# Nanobody edits against V-type ATP synthase subunit F

The target is V-type ATP synthase subunit F from the Patescibacteria group: MAEYKIAIIGPEKVVSGFRALDVKPFFVETGGDALEILKTIKKNLATNKEEGEQFAVVLIIERILQEIDPDELAKVSSGALPAVVALPGIEGSSGAGVAKLKALAERAIGSDILG

The starting nanobody, numbered sequentially along its chain, is: EVQLVESGGGLVQPGGSLRLSCAASGFTSSPVLYAWFRQAPGKEREFVAESWRGGPIDYGASVVGRFTMSRDDSKNTVYLQMNSLRAEDTAVYYCAAIGTTDGGDDDEYWGQGTLVTVSS

The two are predicted to dock like this:
Amino acid sequence: MAEYKIAIIGPEKVVSGFRALDVKPFFVETGGDALEILKTIKKNLATNKEEGEQFAVVLIIERILQEIDPDELAKVSSGALPAVVALPGIEGSSGAGVAKLKALAERAIGSDILG
Amino acid sequence: EVQLVESGGGLVQPGGSLRLSCAASGFTSSPVLYAWFRQAPGKEREFVAESWRGGPIDYGASVVGRFTMSRDDSKNTVYLQMNSLRAEDTAVYYCAAIGTTDGGDDDEYWGQGTLVTVSS
Repeated sequence: MAEYKIAIIGPEKVVSGFRALDVKPFFVETGGDALEILKTIKKNLATNKEEGEQFAVVLIIERILQEIDPDELAKVSSGALPAVVALPGIEGSSGAGVAKLKALAERAIGSDILG
Repeated sequence: EVQLVESGGGLVQPGGSLRLSCAASGFTSSPVLYAWFRQAPGKEREFVAESWRGGPIDYGASVVGRFTMSRDDSKNTVYLQMNSLRAEDTAVYYCAAIGTTDGGDDDEYWGQGTLVTVSS
């Protein structure tokens, strides 16, 4: 059974610190680059890659998400996975940001996959 | 037209090292995902490693700690450094990528493979 991972997409200085919490950062500066990553995550989940990483929850910095065409976002958010969750008000990798991140991820998927 | 061309395969003794390369062309920007897979004769294709643009690098359990993947997006090239090779690493190694072309399509592309033989 494949293990599910959590991705966080945003500018490096905002998201890099989350690596310490087993949340995998993807560094982007634009919504266009973020959308390319989202499309690839969606496609990778569909390709039956049983031994590689599977990103079931994708967190994205709100400023970056706002640059994405809503119709394109709806396509990558369709179906059960990946669960794409906006992160409003995330200021960086502080302890408060970490707790907020975990709470948002748990609410988005309806279970405690973080343990 | 998209092409992925693997190179660097060959015969190596157990405990030895080998570096594979994969040159990608035909993408309008660096592929979002590169991956290495391998297939031994009579076996199912096995995931080896993957590298996300601006994101993580992850490995299959059978190679973690021995293989190191890297990418050079300025050259659209990925590498697989294989150390401490064992007989069970014998396989055809395939490069794969997901990326965007001139037509705007995001699709999965595969190279033709390069043979690695680990034998005394």

All structures and binding outcomes here are computed predictions, with no experiment behind them.

## Glycine 54 to proline, aspartate 58 to glutamate

With these two CDR2 edits, predicted affinity falls sharply, and the starting design remains the incumbent. The nanobody's Gly54 forms a backbone hydrogen bond with Phe27 on a target strand, while Asp58 has no stable partner. Proline lacks an amide hydrogen and restricts the backbone, so it may disrupt that pairing. The candidate cannot be placed reliably on the target, which leaves this an inference.

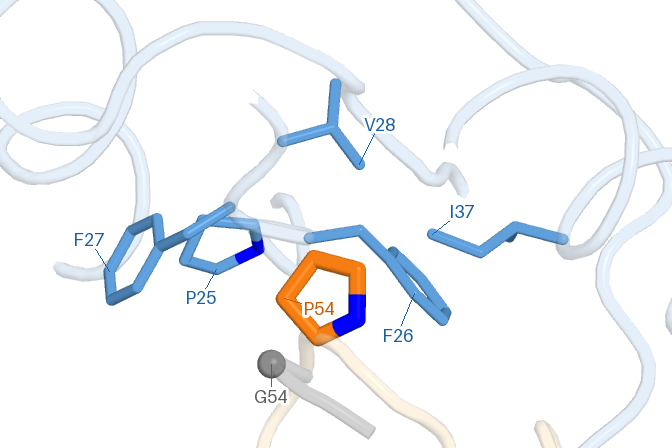
Glycine 54 to proline, overlaid on the incumbent's pose near target Pro25, Phe26 and Phe27, with the old residue gray, the new one orange and the target blue. Only one of the repeated predictions is pictured each time, with dashes for its possible hydrogen bonds; only those that persist from model to model count as bonds in the text.

## Valine 32 to glutamate, leucine 33 to phenylalanine

This CDR1 pair is predicted to impair binding severely and is dropped. Val32 rests against Glu36, Ile37 and Thr40 on a target helix, and Leu33 also meets Thr40. No dependable binding arrangement emerges. Glutamate would bring a negative charge beside the target's Glu36, and phenylalanine might crowd the helix.

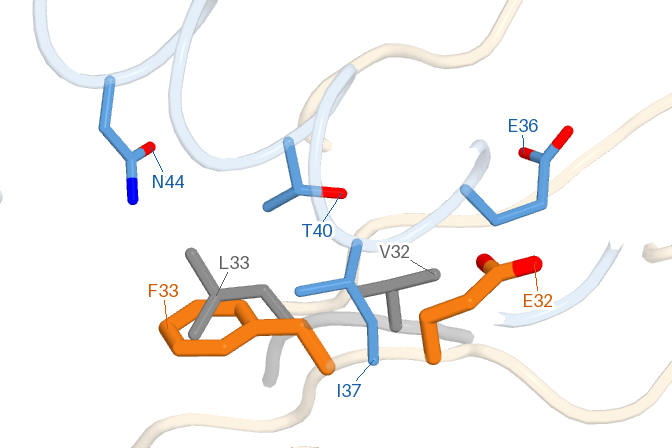
Valine 32 to glutamate and leucine 33 to phenylalanine, with target Glu36, Ile37, Thr40 and Asn44.

## Glutamate 50 to glycine, arginine 53 to histidine

Predicted affinity decreases steeply with these CDR2 edits, so the incumbent stands. Glu50 only grazes the target's Asn44 and Glu53, but Arg53 forms a salt bridge with target Glu36. Histidine, shorter and usually neutral, probably cannot replace it, although the candidate's placement is too uncertain to tell.

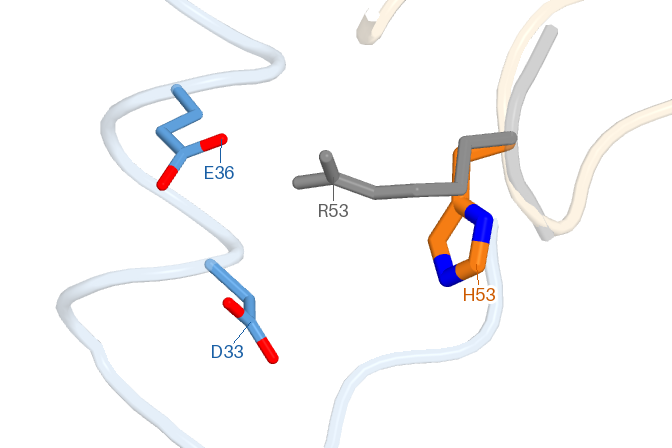
Arginine 53 to histidine, overlaid on the incumbent's pose near target Asp33 and Glu36.

## Aspartate 58 to asparagine, threonine 100 to isoleucine

Predicted affinity rises with these edits in CDR2 and CDR3, and the candidate becomes the incumbent. Where Asp58 had no lasting contact, Asn58 lies against Glu53 in a target loop and hydrogen-bonds to it. A neutral amide plausibly suits that acidic neighbor better than a carboxylate. Ile100 settles against target Glu36, which threonine only brushed.

Elsewhere, the nanobody's Ser29 gains a hydrogen bond to target Glu36, and its Glu50 engages target Gly52 and the Glu53 backbone. Leu33 loses target Thr40, and Ile98 loses target Lys43. Neither edit can take sole credit.

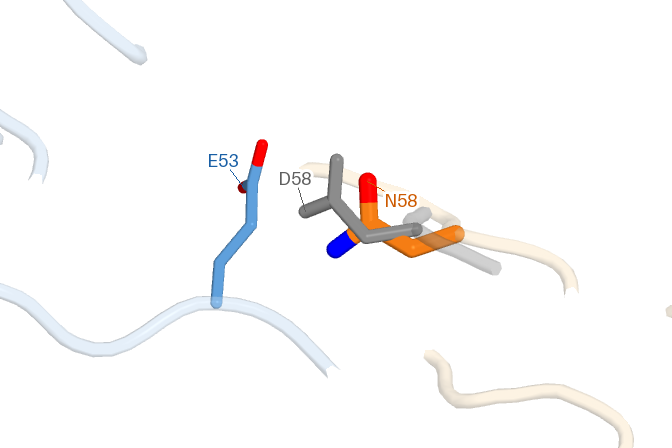
Aspartate 58 to asparagine, beside target Glu53.

## Valine 32 to leucine, aspartate 107 to glutamate

Though chemically conservative, these edits are expected to hurt binding badly and are discarded. Asp107 in CDR3 now has only marginal contact with target Lys43, whereas Val32 sits against the helix. A longer leucine may not fit there, but no trustworthy model of the complex is available to check.

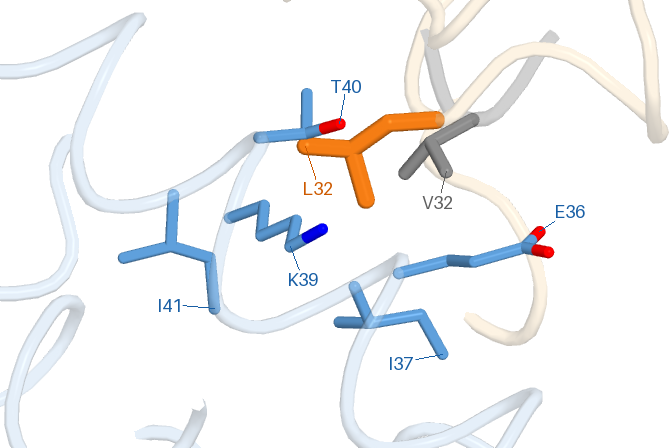
Valine 32 to leucine, overlaid on the incumbent's pose near target Glu36, Ile37 and Thr40.

## Arginine 53 to asparagine, isoleucine 100 to tyrosine

The pair is predicted to diminish binding greatly, and the incumbent holds. Arg53 bridges to both Asp33 and Glu36 of the target, and Ile100 leans on the same glutamate. Asparagine removes the complementary charge while tyrosine adds bulk nearby. Either could explain why the candidate finds no convincing position.

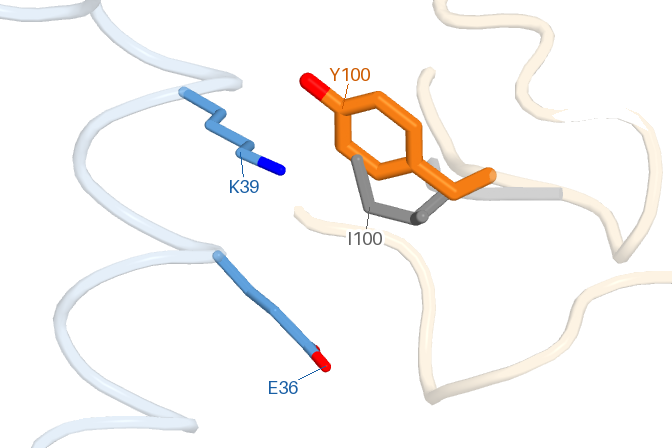
Isoleucine 100 to tyrosine, overlaid on the incumbent's pose near target Glu36 and Lys39.

## Asparagine 58 to aspartate, threonine 101 to valine

Predicted affinity decreases, and this candidate is set aside. Asp58 still touches target Glu53, but the hydrogen bond gives way to two negative charges close together, a likely penalty. Position 101 in CDR3 has no persistent target contact as either residue. The nanobody's Glu50 also loses a salt bridge with target Lys49.

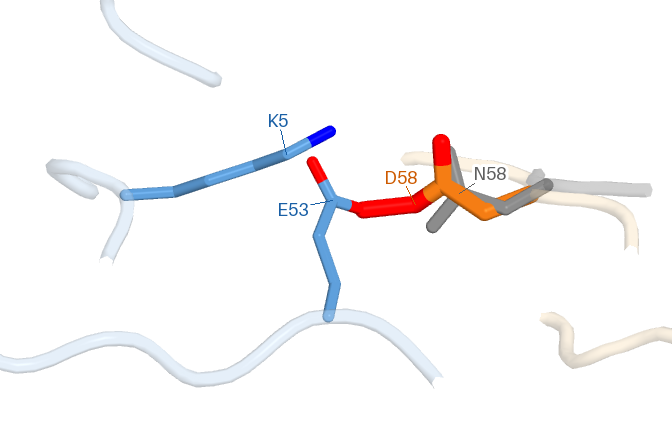
Asparagine 58 to aspartate, with target Lys5 and Glu53.

## Glycine 55 to serine, asparagine 58 to aspartate

These CDR2 edits are predicted to impair binding, so neither is kept. Gly55 only skims the target strand, whereas Ser55 hydrogen-bonds to target Lys24 and the Pro25 backbone and rests on Phe26. Asp58 leaves target Glu53 for salt bridges with Arg19 and Lys24.

The nanobody's Pro56 shifts from target Phe26 toward Lys24 and Pro25, and Ser29 loses its bond to target Glu36. The binder may be trading its original fit for a poorer one, however attractive the new contacts look.

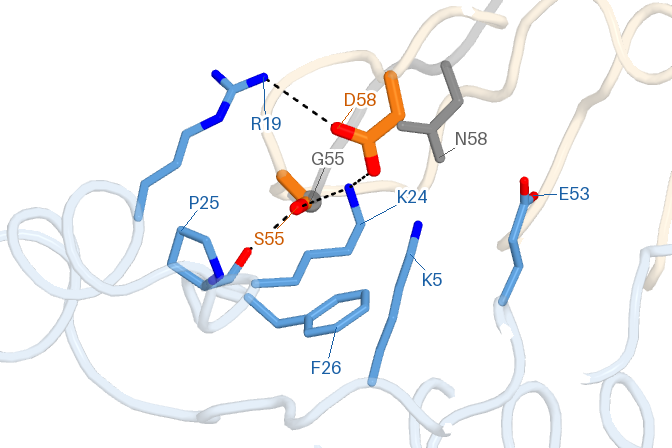
Glycine 55 to serine and asparagine 58 to aspartate, with target Arg19, Lys24, Pro25, Phe26 and Glu53.

## Proline 56 to lysine, aspartate 105 to tyrosine

Here predicted affinity falls a long way, leaving the incumbent in place. Pro56 lies against the target's Lys24 and Phe26, while Asp105 in CDR3 has no regular partner. The candidate's pose is unresolved, but lysine would plausibly loosen CDR2 and put a positive charge near target Lys24.

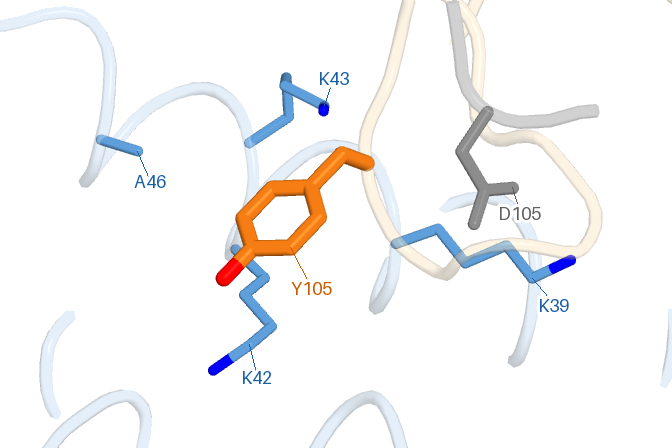
Aspartate 105 to tyrosine, overlaid on the incumbent's pose near target Lys39, Lys42 and Lys43.

## Tryptophan 52 to valine, glycine 54 to tyrosine

A large decrease in predicted affinity rules out this CDR2 pair. Trp52 spans the target's Phe26, Thr40, Ile41, Asn44 and Phe55, a largely hydrophobic patch joining strand, helix and loop. Valine is probably too small to cover it, and tyrosine may disturb Gly54's backbone bond to target Phe27. The modelling yields no credible complex.

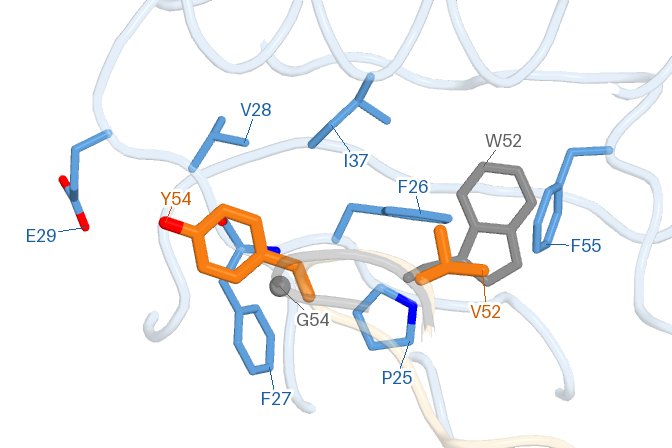
Tryptophan 52 to valine and glycine 54 to tyrosine, overlaid on the incumbent's pose near target Phe26, Phe27, Ile37 and Phe55.

## Glycine 54 to isoleucine, aspartate 107 to tryptophan

These edits are expected to hurt binding severely and are not adopted. Once more, replacing Gly54 coincides with an uncertain pose, suggesting that the pairing with target Phe27 needs glycine's small size or flexibility. Each replacement has had a companion edit, however, and here tryptophan also removes a negative charge near target Lys43.

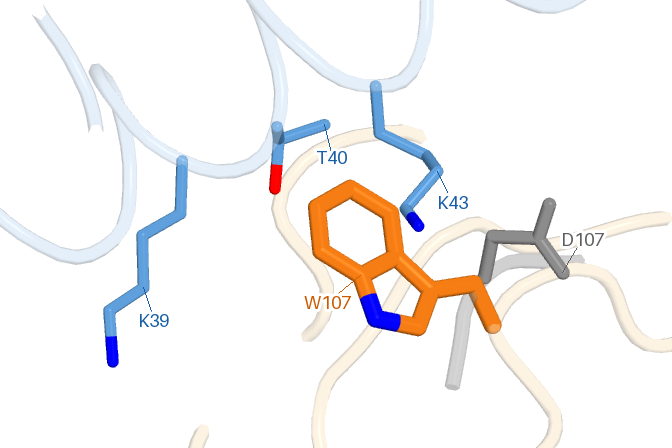
Aspartate 107 to tryptophan, overlaid on the incumbent's pose near target Lys39, Thr40 and Lys43.

## Serine 30 to glycine, threonine 101 to valine

This combination of CDR1 and CDR3 edits is predicted to boost binding, making it the new incumbent. Neither position contacts the target consistently, before or after. The nanobody's Ile98 gains contact with target Lys43 and Asn44, but its Glu50 loses the bridge to target Lys49 and approaches the like-charged Glu53. These mixed changes do not clearly explain the gain, which may come from altered loop shape.

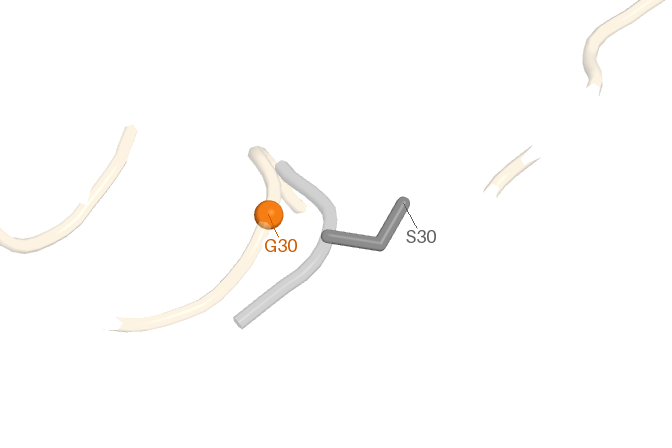
Serine 30 to glycine, with no target residue close enough to be drawn.

## Serine 29 to arginine, asparagine 58 to serine

Predicted affinity is essentially unchanged, and the incumbent stays. In CDR1, Arg29 replaces serine's hydrogen bond to target Glu36 with salt bridges to both Asp33 and Glu36. Ser58 still touches target Glu53 but lacks asparagine's hydrogen bond. A gain and a loss may cancel, or both edits may matter little.

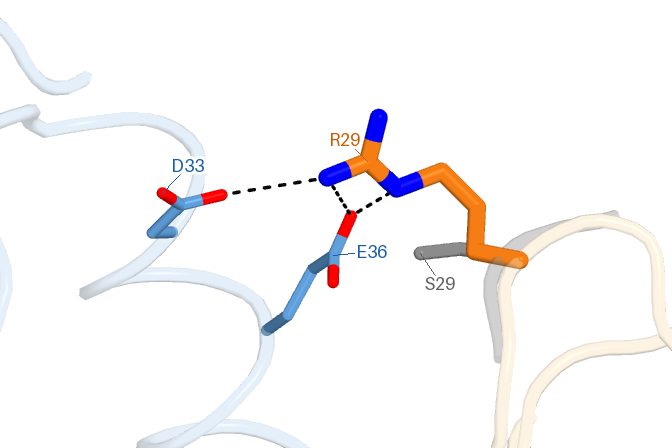
Serine 29 to arginine, with target Asp33 and Glu36.

## Isoleucine 100 to threonine, glutamate 108 to aspartate

These CDR3 edits leave predicted binding about level and are not carried forward. Ile100 by now only brushes the target's Glu36 and Lys39, and threonine makes no consistent contact. Glu108's salt bridge with target Lys49 gives way to Asp108's glancing contact with Lys43 and Thr47. Neither original contact appears essential.

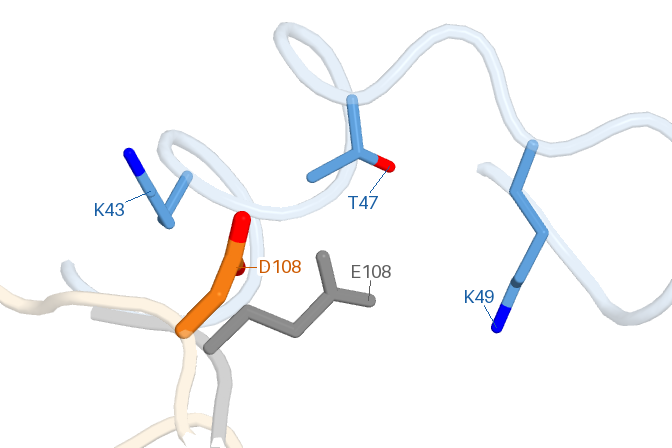
Glutamate 108 to aspartate, with target Lys43, Thr47 and Lys49.

## Glycine 55 to valine, asparagine 58 to arginine

Predicted affinity falls heavily with this CDR2 pair, which is rejected. Gly55 lies just off the target's Pro25 and Phe26, where branched valine could distort the nanobody's turn. Arginine might complement target Glu53 in charge, yet be too long to replace Asn58's hydrogen bond. With no reliable pose, both explanations remain tentative.

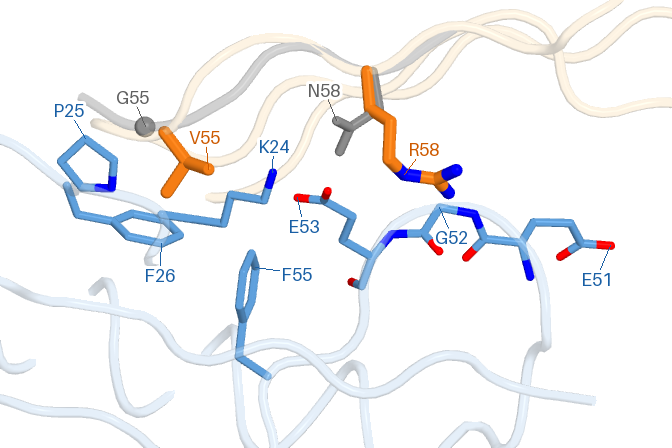
Glycine 55 to valine and asparagine 58 to arginine, overlaid on the incumbent's pose near target Pro25, Phe26 and Glu53.

## Isoleucine 57 to threonine, glutamate 108 to aspartate

Predicted affinity increases, and the candidate takes over as incumbent. Position 57 in CDR2 has no sustained target contact either way. The shorter Asp108 swaps glutamate's salt bridge with target Lys49 for one with Lys43. Meanwhile, Trp52 and Ile98 lose contact with target Asn44, and Asp106 loses a hydrogen bond to the target's Thr40 backbone. The new bridge may help, but Asp108 brought no net gain alongside Thr100, so it cannot be credited alone.

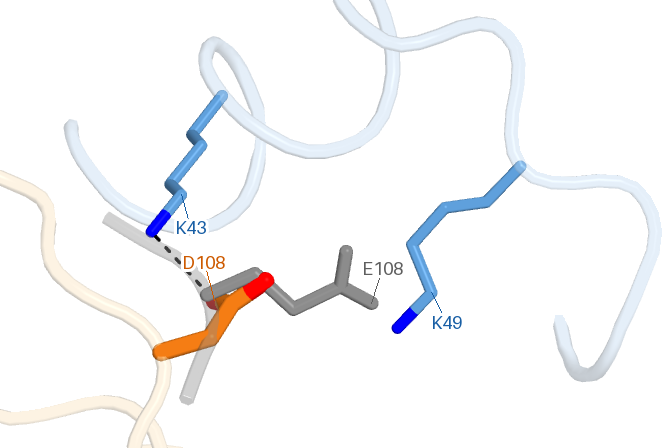
Glutamate 108 to aspartate, with target Lys43 and Lys49.

## The resulting design

That candidate is the best overall, with a confidently modelled interface and predicted affinity far above the start. It carries Gly30, Thr57, Asn58, Ile100, Val101 and Asp108.

Its sequence is: EVQLVESGGGLVQPGGSLRLSCAASGFTSGPVLYAWFRQAPGKEREFVAESWRGGPTNYGASVVGRFTMSRDDSKNTVYLQMNSLRAEDTAVYYCAAIGIVDGGDDDDYWGQGTLVTVSS

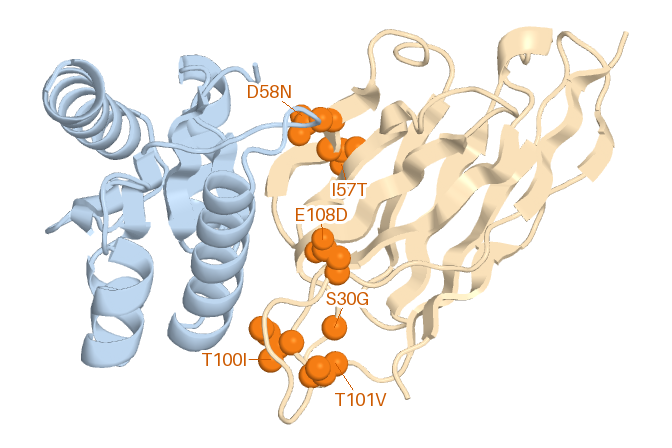
The final complex, with the target pale blue, the nanobody pale orange and side chains that differ from the start as orange spheres.

## What this target asks of a binder

The predictions favor a large aromatic at binder position 52, covering the target's Phe26, Thr40, Ile41 and Phe55. Beside it, they favor glycine at 54 for backbone pairing with target Phe27, glycine at 55, and proline at 56 against target Phe26. Along the target helix, the preferred arrangement has compact Val32 against Ile37 and Thr40, with Arg53 and Ser29 engaging Glu36.

At the target loop, the models favor a neutral hydrogen-bonding residue such as Asn58 facing Glu53, supported by the binder's Phe37, Phe47 and Glu50 along target residues 51 to 53. An acidic residue at binder position 108 can pair with target Lys43.

The predictions argue against an acid at 58, extra bulk at 32, 54 or 55, shrinking Trp52, and removing Arg53's charge. Because every candidate carries two edits, these preferences remain inferences, and added salt bridges or hydrogen bonds do not by themselves ensure stronger predicted binding.